The binder covers a patch of a Carboxydothermus nucleotidyltransferase domain protein where a helix lies beside an exposed strand edge. The helix offers a largely hydrophobic face, the strand offers backbone hydrogen bonds, and acidic side chains border both. All structures and binding outcomes here are computed predictions, not measurements.

Target sequence: MVPYSEKDIIEQREWLKKRQKRQEEEQKILREEALSKAQEIAEFIREKYGVKDVYLFGSLADENAFFTPISDIDIFIAGKIEGSFFKLVAECVDLAVPFQVHIVLEEDAPASLVEKVYREGKKL

Starting nanobody: EVQLVESGGGLVQPGGSLRLSCAASGFTSGIYYVAWFRQAPGKEREGVSGIDLSGGSTYYADSVKGRFTISSDNAKNTVYLQMNSLRPEDTAVYYCARFRVEINGGSVRVLKPYWGKGTLVTVSS

Co-folded model of the target and the binder:
Amino acid sequence: MVPYSEKDIIEQREWLKKRQKRQEEEQKILREEALSKAQEIAEFIREKYGVKDVYLFGSLADENAFFTPISDIDIFIAGKIEGSFFKLVAECVDLAVPFQVHIVLEEDAPASLVEKVYREGKKL
Amino acid sequence: EVQLVESGGGLVQPGGSLRLSCAASGFTSGIYYVAWFRQAPGKEREGVSGIDLSGGSTYYADSVKGRFTISSDNAKNTVYLQMNSLRPEDTAVYYCARFRVEINGGSVRVLKPYWGKGTLVTVSS
Repeated sequence: MVPYSEKDIIEQREWLKKRQKRQEEEQKILREEALSKAQEIAEFIREKYGVKDVYLFGSLADENAFFTPISDIDIFIAGKIEGSFFKLVAECVDLAVPFQVHIVLEEDAPASLVEKVYREGKKL
Repeated sequence: EVQLVESGGGLVQPGGSLRLSCAASGFTSGIYYVAWFRQAPGKEREGVSGIDLSGGSTYYADSVKGRFTISSDNAKNTVYLQMNSLRPEDTAVYYCARFRVEINGGSVRVLKPYWGKGTLVTVSS
């Protein structure tokens, strides 16, 4: 085992600082990209499926939550849609690439989730 | 090893027919949607048709209704797209996508989709 010098300790600490700053910037960019996708999805749903309001919920709606490459874009659709929900889901998957998507219809959603979305969600 | 392989593309005259196949292997058990998308040069990829493998529900883009039929053979893990009365505007690379989904009432969470490499369909005189 090679003993650490003072120079080695300083270099390791500087490397860790650079790594942390890079990771924070990458997470910020990722979150911004996901928010842009969420807005595009909301506009699509409103225009094609006759929906008035679409909400963002989950980690992307919470500025303090972690957002990672495997996190969902969580979309809540208020009211009813015109047409096929299956088709809507498939189209949203394509729009969401490379992110995963979680889509909830109000009419079939648990009441506690509906209340939480209207209280804490972000209208898109 | 997960594989999703399209086949059946080719050159066909207007009014002709082609049958595309999307064969899946190596997928875990679960609920899956399968959808065909297409992309013509210089255009955005668009949805064509889809099938819910668990419930059998289907959908079609307005531009292909009455001409295209999606079906599945669960024993072969294969989804088909029968394309009749083909037109020059149907020329595109056709992609099969397979989505594992988690369904709870009106909540659908889509896990990372698997995409095929695509098969070229050319409709020309």

Numbering runs sequentially along each chain, without an antibody scheme. At the start, binder Tyr33, Asp52 and Tyr59 surround target Phe86 on the helix, while CDR3 pairs with the target strand from Val101 to Leu105. Each round edits the current lead, initially this nanobody, and is compared with it.

Round 1, with Y33R + S107D + R109S, gives a much weaker predicted hit than the current lead. The edits remove an aromatic ring from target Phe86 and Val89, the serine hydrogen-bonded to target His102, and the arginine paired with target Asp72. The variant cannot be placed reliably, and the three effects cannot be separated.

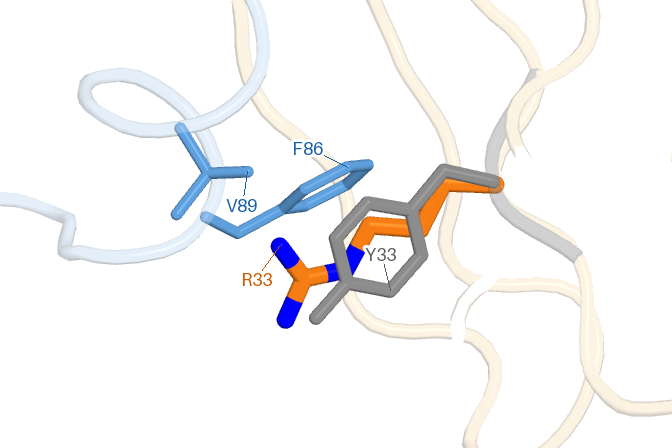
Y33R overlaid on the lead's pose near target Phe86 and Val89, with the old side chain gray, the new one orange and target residues blue. Only one of the repeated predictions is pictured each time, with dashes for its possible hydrogen bonds; the description keeps to bonds found in a majority of the models.

In round 2, Y33W + Y59L + L111E sharply reduces predicted binding. Both tyrosines rest on the target helix in the lead, while binder Leu111 only grazes target Gln100. Losing the ring at 59 or adding a charge could be responsible, but there is no dependable pose to inspect.

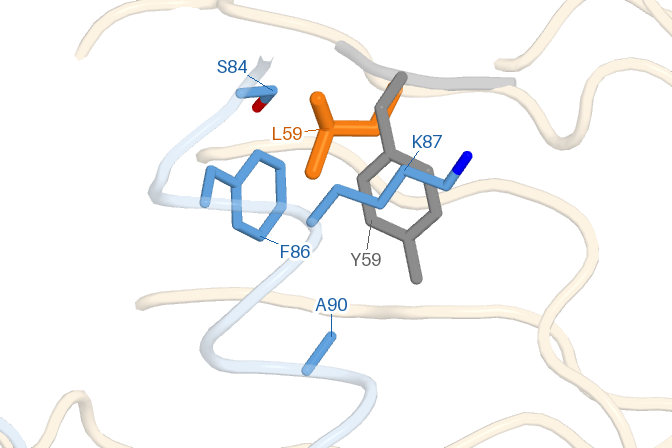
Y59L overlaid on the lead's pose, beside target Phe86, Lys87 and Ala90.

Round 3 tries Y59G + V108R; modelled binding drops steeply, leaving the pose uncertain. Glycine gives up the ring covering target Phe86, Lys87 and Ala90. Arginine brings a long, charged chain to where valine fits against target Phe85 and Val89, probably a poor match.

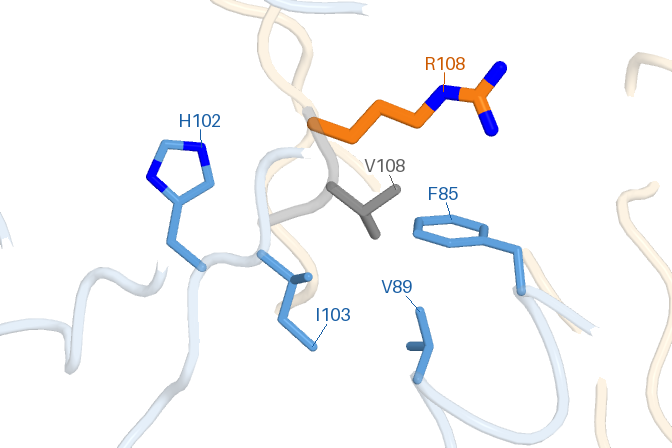
V108R with target Phe85, Val89, His102 and Ile103.

Round 4, a pass at S57P + G105S, seems to hurt predicted binding badly. The original residues only brush target Phe86 and Asp108 respectively, so contacts do not explain the loss of a reliable pose. Adding proline and removing glycine both restrict the backbone, which may distort the loops.

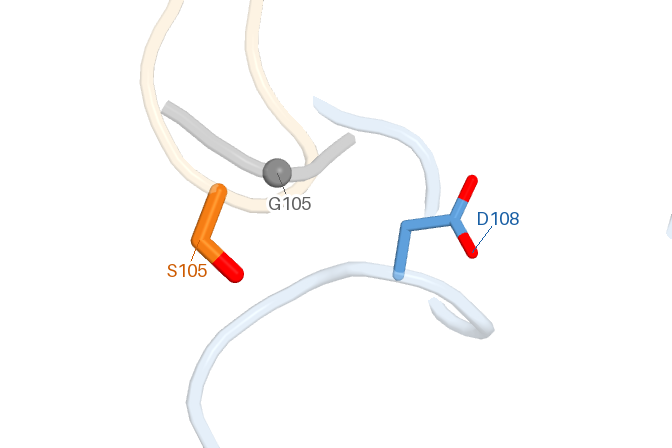
G105S beside target Asp108.

The verdict on round 5, D52G + Y59K + G105L, is greatly reduced predicted binding, with no settled pose. Two of the side chains around target Phe86 change together, which may leave its ring uncovered. Binder position 105 also loses glycine's flexibility again.

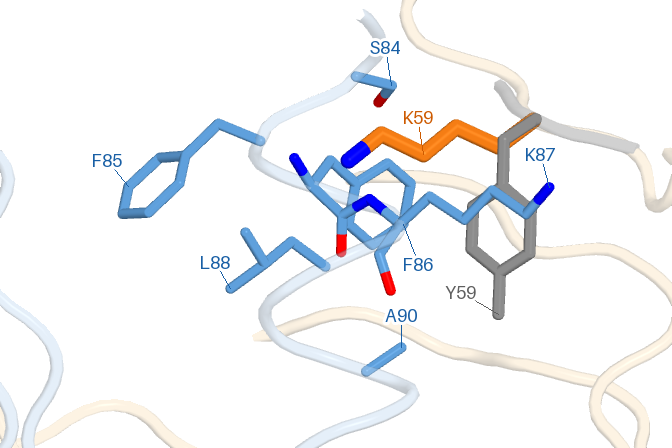
Y59K overlaid on the lead's pose, near target Phe86, Lys87 and Ala90.

Round 6 enters Y33L + G50S + G106D, computed to be strongly destabilizing for binding. No trustworthy pose emerges. Leucine may cover target Phe86 and Val89 less well than tyrosine, serine adds bulk near that phenylalanine, and aspartate could disturb the backbone bond from binder Gly106 to target Leu105.

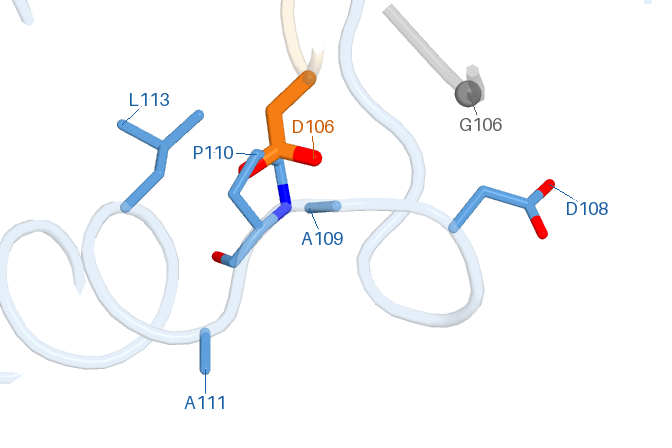
G106D overlaid on the lead's pose, near target Asp108, Ala109 and Pro110.

With S57F + Y59G + R109P, round 7 is a far weaker predicted hit, and its placement is unresolved. It gives up a ring on the target helix and the salt bridge to target Asp72. Proline is also likely to strain the strand-pairing stretch of CDR3.

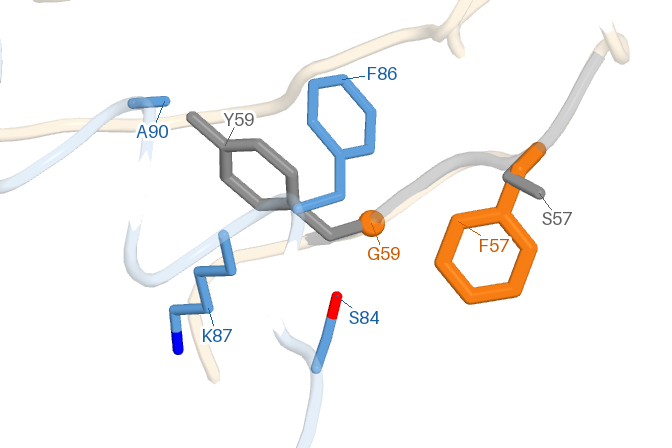
Y59G and S57F overlaid on the lead's pose, by target Phe86, Lys87 and Ala90.

In round 8, I51V + K112Q boosts predicted binding. Before and after, these positions only skim target Phe86 and Gln100 respectively. Elsewhere, binder Phe37 gains contact with target Ala90 and binder Trp115 with target Asp94, while binder Pro113 leaves target Val93. The benefit may therefore be indirect, through a small change in seating. Both edits carry forward into the current lead.

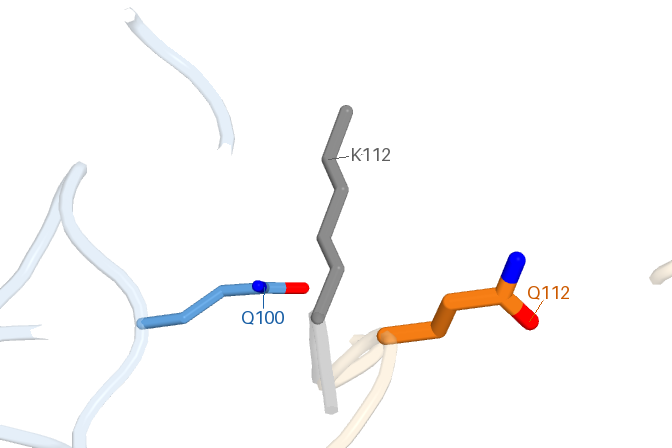
K112Q beside target Gln100.

Round 9 tries Y33W + V51I + Y59W; modelled binding rises substantially. In the lead, binder Tyr33 reaches only target Phe86, whereas Trp33 also reaches Val89. Binder Trp59 keeps the tyrosine's contacts with target Phe86, Lys87 and Ala90, and the restored Ile51 stays peripheral. Binder Pro113 regains target Val93, while binder Arg109 loses packing against target Asp72 but keeps the salt bridge.

The broader indole rings plausibly bury more of the hydrophobic helix. Y33W also appears in round 2, so that loss probably reflects the accompanying edits or the different background. This variant becomes the current lead.

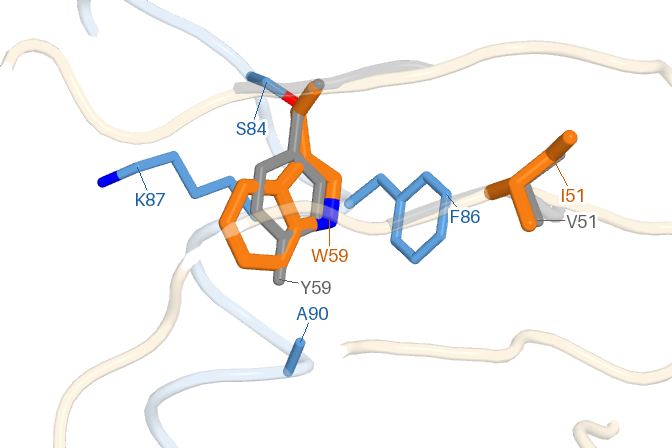
Y59W and V51I with target Phe86, Lys87 and Ala90.

Round 10, a pass at W33Q + W59Y, appears to hurt predicted binding severely. Binder Tyr59 meets the same target residues as tryptophan, but Gln33 loses target Val89 and holds only Phe86. That points tentatively to position 33, where a polar amide replaces a broad nonpolar face.

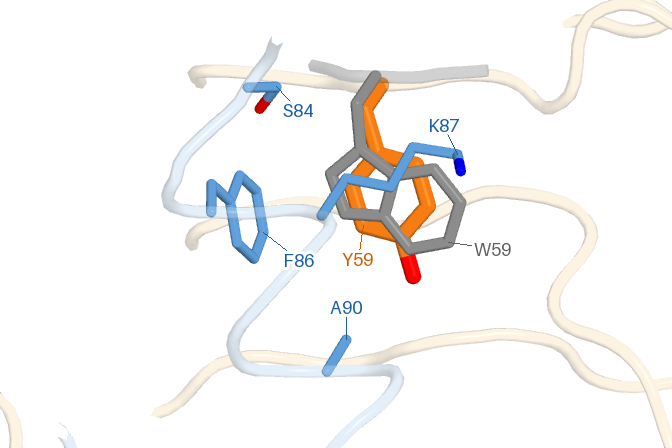
W59Y with target Phe86, Lys87 and Ala90.

The verdict on round 11, F99L + G105N + P113V, is reduced predicted binding. Binder Leu99 keeps target Val93 but no longer reaches Ala90, and binder Trp115 loses target Val97. Binder Val113 preserves the contact with target Val93, and Asn105 adds one with target Pro110. Thinner coverage of the helix may outweigh that addition.

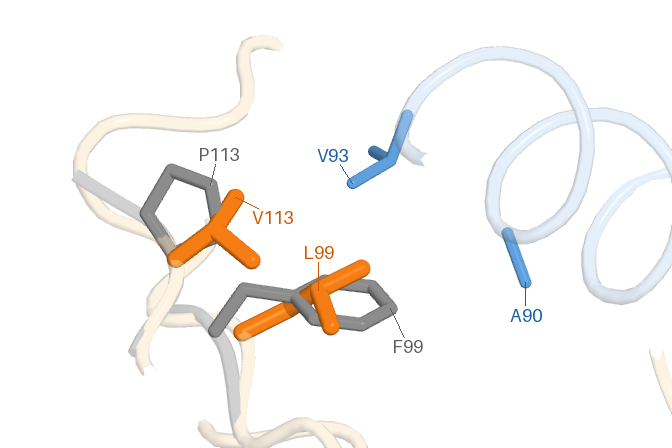
F99L and P113V with target Ala90 and Val93.

Round 12 enters G50Q + S57I, predicted to destabilize binding. Both positions go from marginal to direct contact: binder Gln50 hydrogen-bonds to the backbone of target Ala90, and Ile57 lies against target Phe86. However, binder Phe37 shifts from target Ala90 and Asp94 to Val97, and binder Arg45 loses its salt bridge to target Asp94. The added bulk seems to displace useful framework contacts.

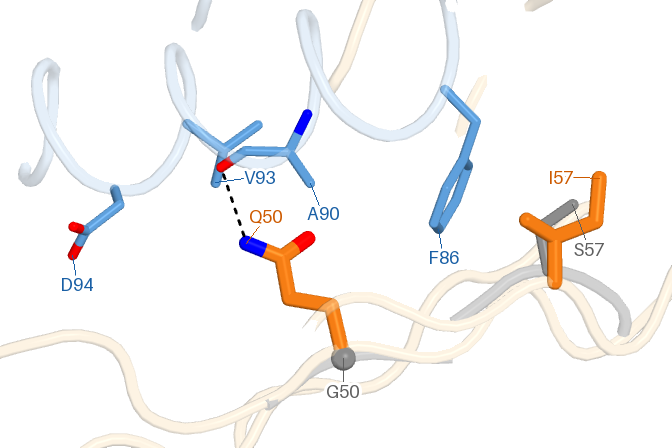
G50Q and S57I near target Phe86, Ala90 and Asp94, with the earlier binder overlaid on the new pose.

With W33L + W59Y + F99L, round 13 is a much weaker predicted hit, lacking a credible pose. Three side chains on the target helix shrink at once, two of them losing their rings. Together they probably cover too little of the stretch from target Phe86 to Val93.

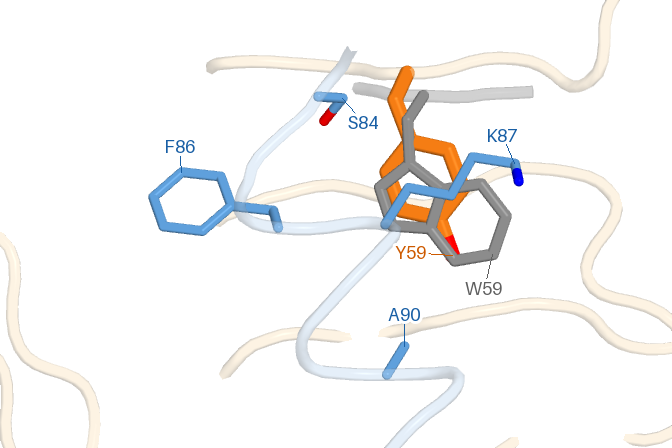
W59Y near target Ser84, Phe86, Lys87 and Ala90.

In round 14, W59Y + P113S leaves predicted binding about the same, and the current lead stays. Binder Tyr59 retains the helix contacts, while Ser113 largely withdraws from target Val93. Unless the edits offset each other, both are tolerated, which suggests that the losses in rounds 10 and 13 come mainly from the edits accompanying W59Y.

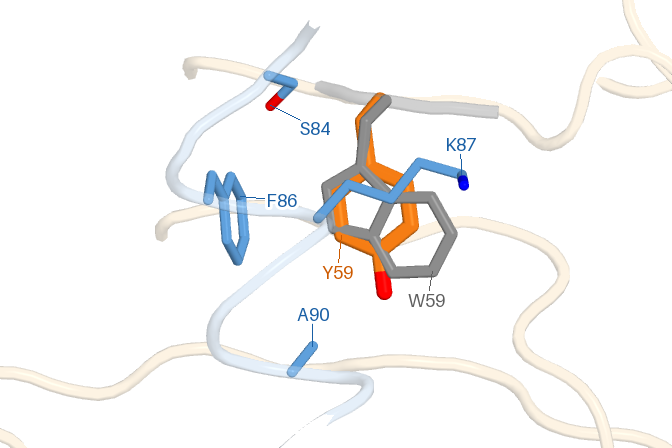
W59Y beside target Phe86, Lys87 and Ala90.

Round 15 tries G106E + V108Q + L111F; modelled binding falls sharply, and the pose becomes unreliable. Binder Gly106 bonds to the backbone of target Leu105 and Asp108, so glutamate could bring both strain and charge repulsion. Binder Gln108 would face hydrophobic target Phe85 and Val89 with a polar group. Position 111 has little contact to lose.

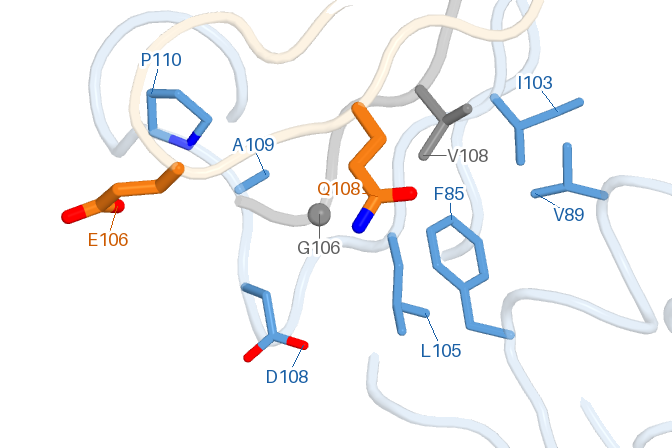
G106E and V108Q overlaid on the lead's pose, near target Phe85, Val89, Leu105 and Asp108.

Round 16, a pass at V108L + R109M, looks very damaging to predicted binding, with no convincing placement. Methionine cannot reproduce arginine's salt bridge to target Asp72 or its hydrogen bond to His102. Leucine stays hydrophobic, but may fit target Phe85 and Val89 less well than the compact, strand-favoring valine.

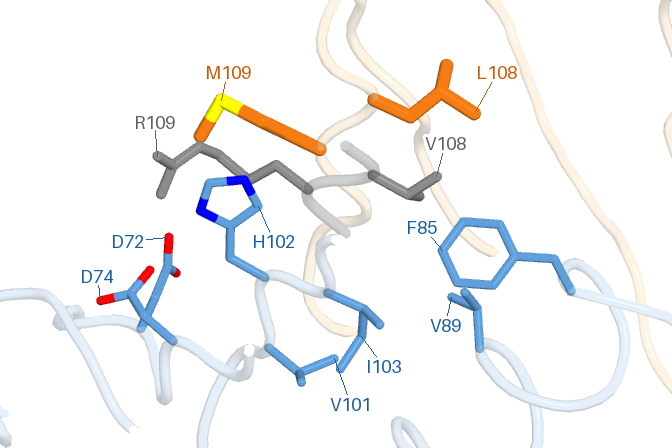
V108L and R109M overlaid on the lead's pose, near target Asp72, Phe85, Val89 and His102.

The verdict on round 17, N104R + V108Y + R109L, is much reduced predicted binding. Binder Tyr108 loses valine's packing and the backbone bond to target Ile103, and binder Gly106 loses its backbone bonds too. Binder Leu109 still touches target His102 but lacks arginine's polar interactions, while Arg104 only approaches target Asp72. The strand pairing partly opens, possibly because tyrosine is too large.

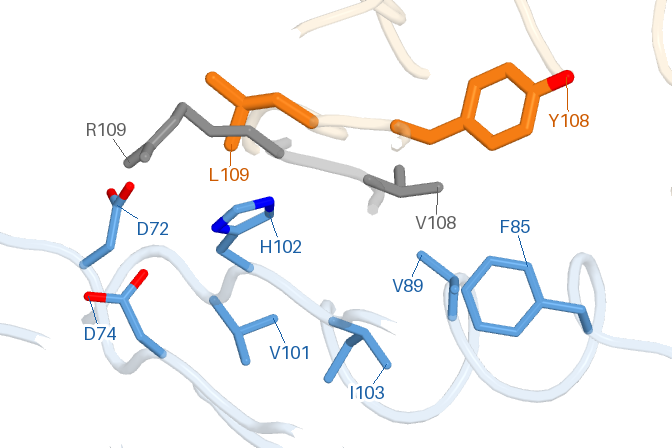
V108Y and R109L with target Asp72, Phe85, His102 and Ile103.

Round 18 enters D52G + W59Q + N104R, computed to be heavily destabilizing for binding. Binder Asp52 and Trp59 both lie against target Phe86 in the lead, whereas Asn104 scarcely meets target Pro110. Uncovering the phenylalanine is a plausible cause, though no firm pose supports it.

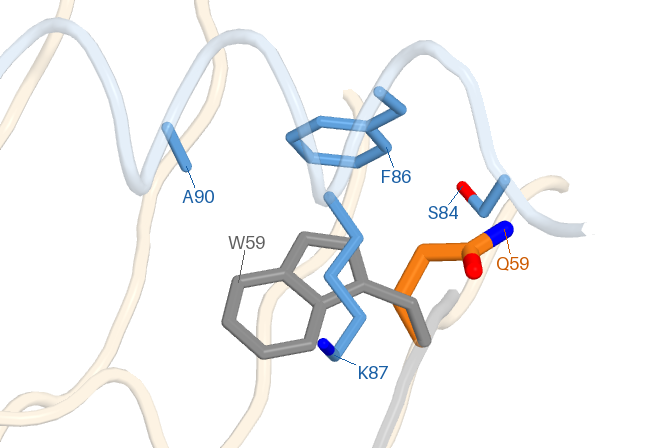
W59Q overlaid on the lead's pose, beside target Phe86, Lys87 and Ala90.

The best design overall comes from round 9. It carries Y33W + Y59W + K112Q and is predicted to bind far better than the start, with a confidently modelled interface.

Final sequence: EVQLVESGGGLVQPGGSLRLSCAASGFTSGIYWVAWFRQAPGKEREGVSGIDLSGGSTWYADSVKGRFTISSDNAKNTVYLQMNSLRPEDTAVYYCARFRVEINGGSVRVLQPYWGKGTLVTVSS

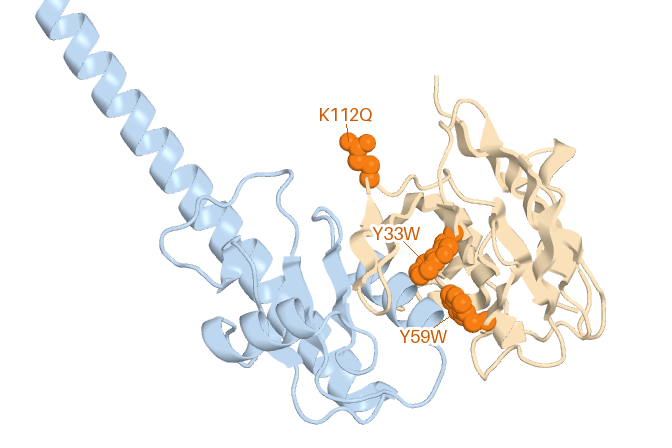
The whole final complex, with the target pale blue, the binder pale orange and side chains that differ from the start as orange spheres.

On the target helix, the predictions favor aromatic cover: tryptophan at binder position 33 over target Phe86 and Val89, tryptophan or tyrosine at 59, and phenylalanine at 99 over target Ala90 and Val93. They also favor keeping binder Asp52 beside target Phe86, and binder Phe37, Arg45 and Trp115 around target Asp94. Along the strand, the favored binder uses Gly106, Val108 and Val110 for backbone pairing, Ser107 and Arg109 for target His102, and the same arginine for target Asp72. Binder Gln112 is worth retaining, although its contribution is never isolated.

The predictions disfavor small or polar replacements for the aromatic residues, larger or polar side chains at binder 108, acids at 106, loss of Arg109, and added bulk at 50 and 57 together. Every round combines edits, so each of these position-level preferences remains an inference.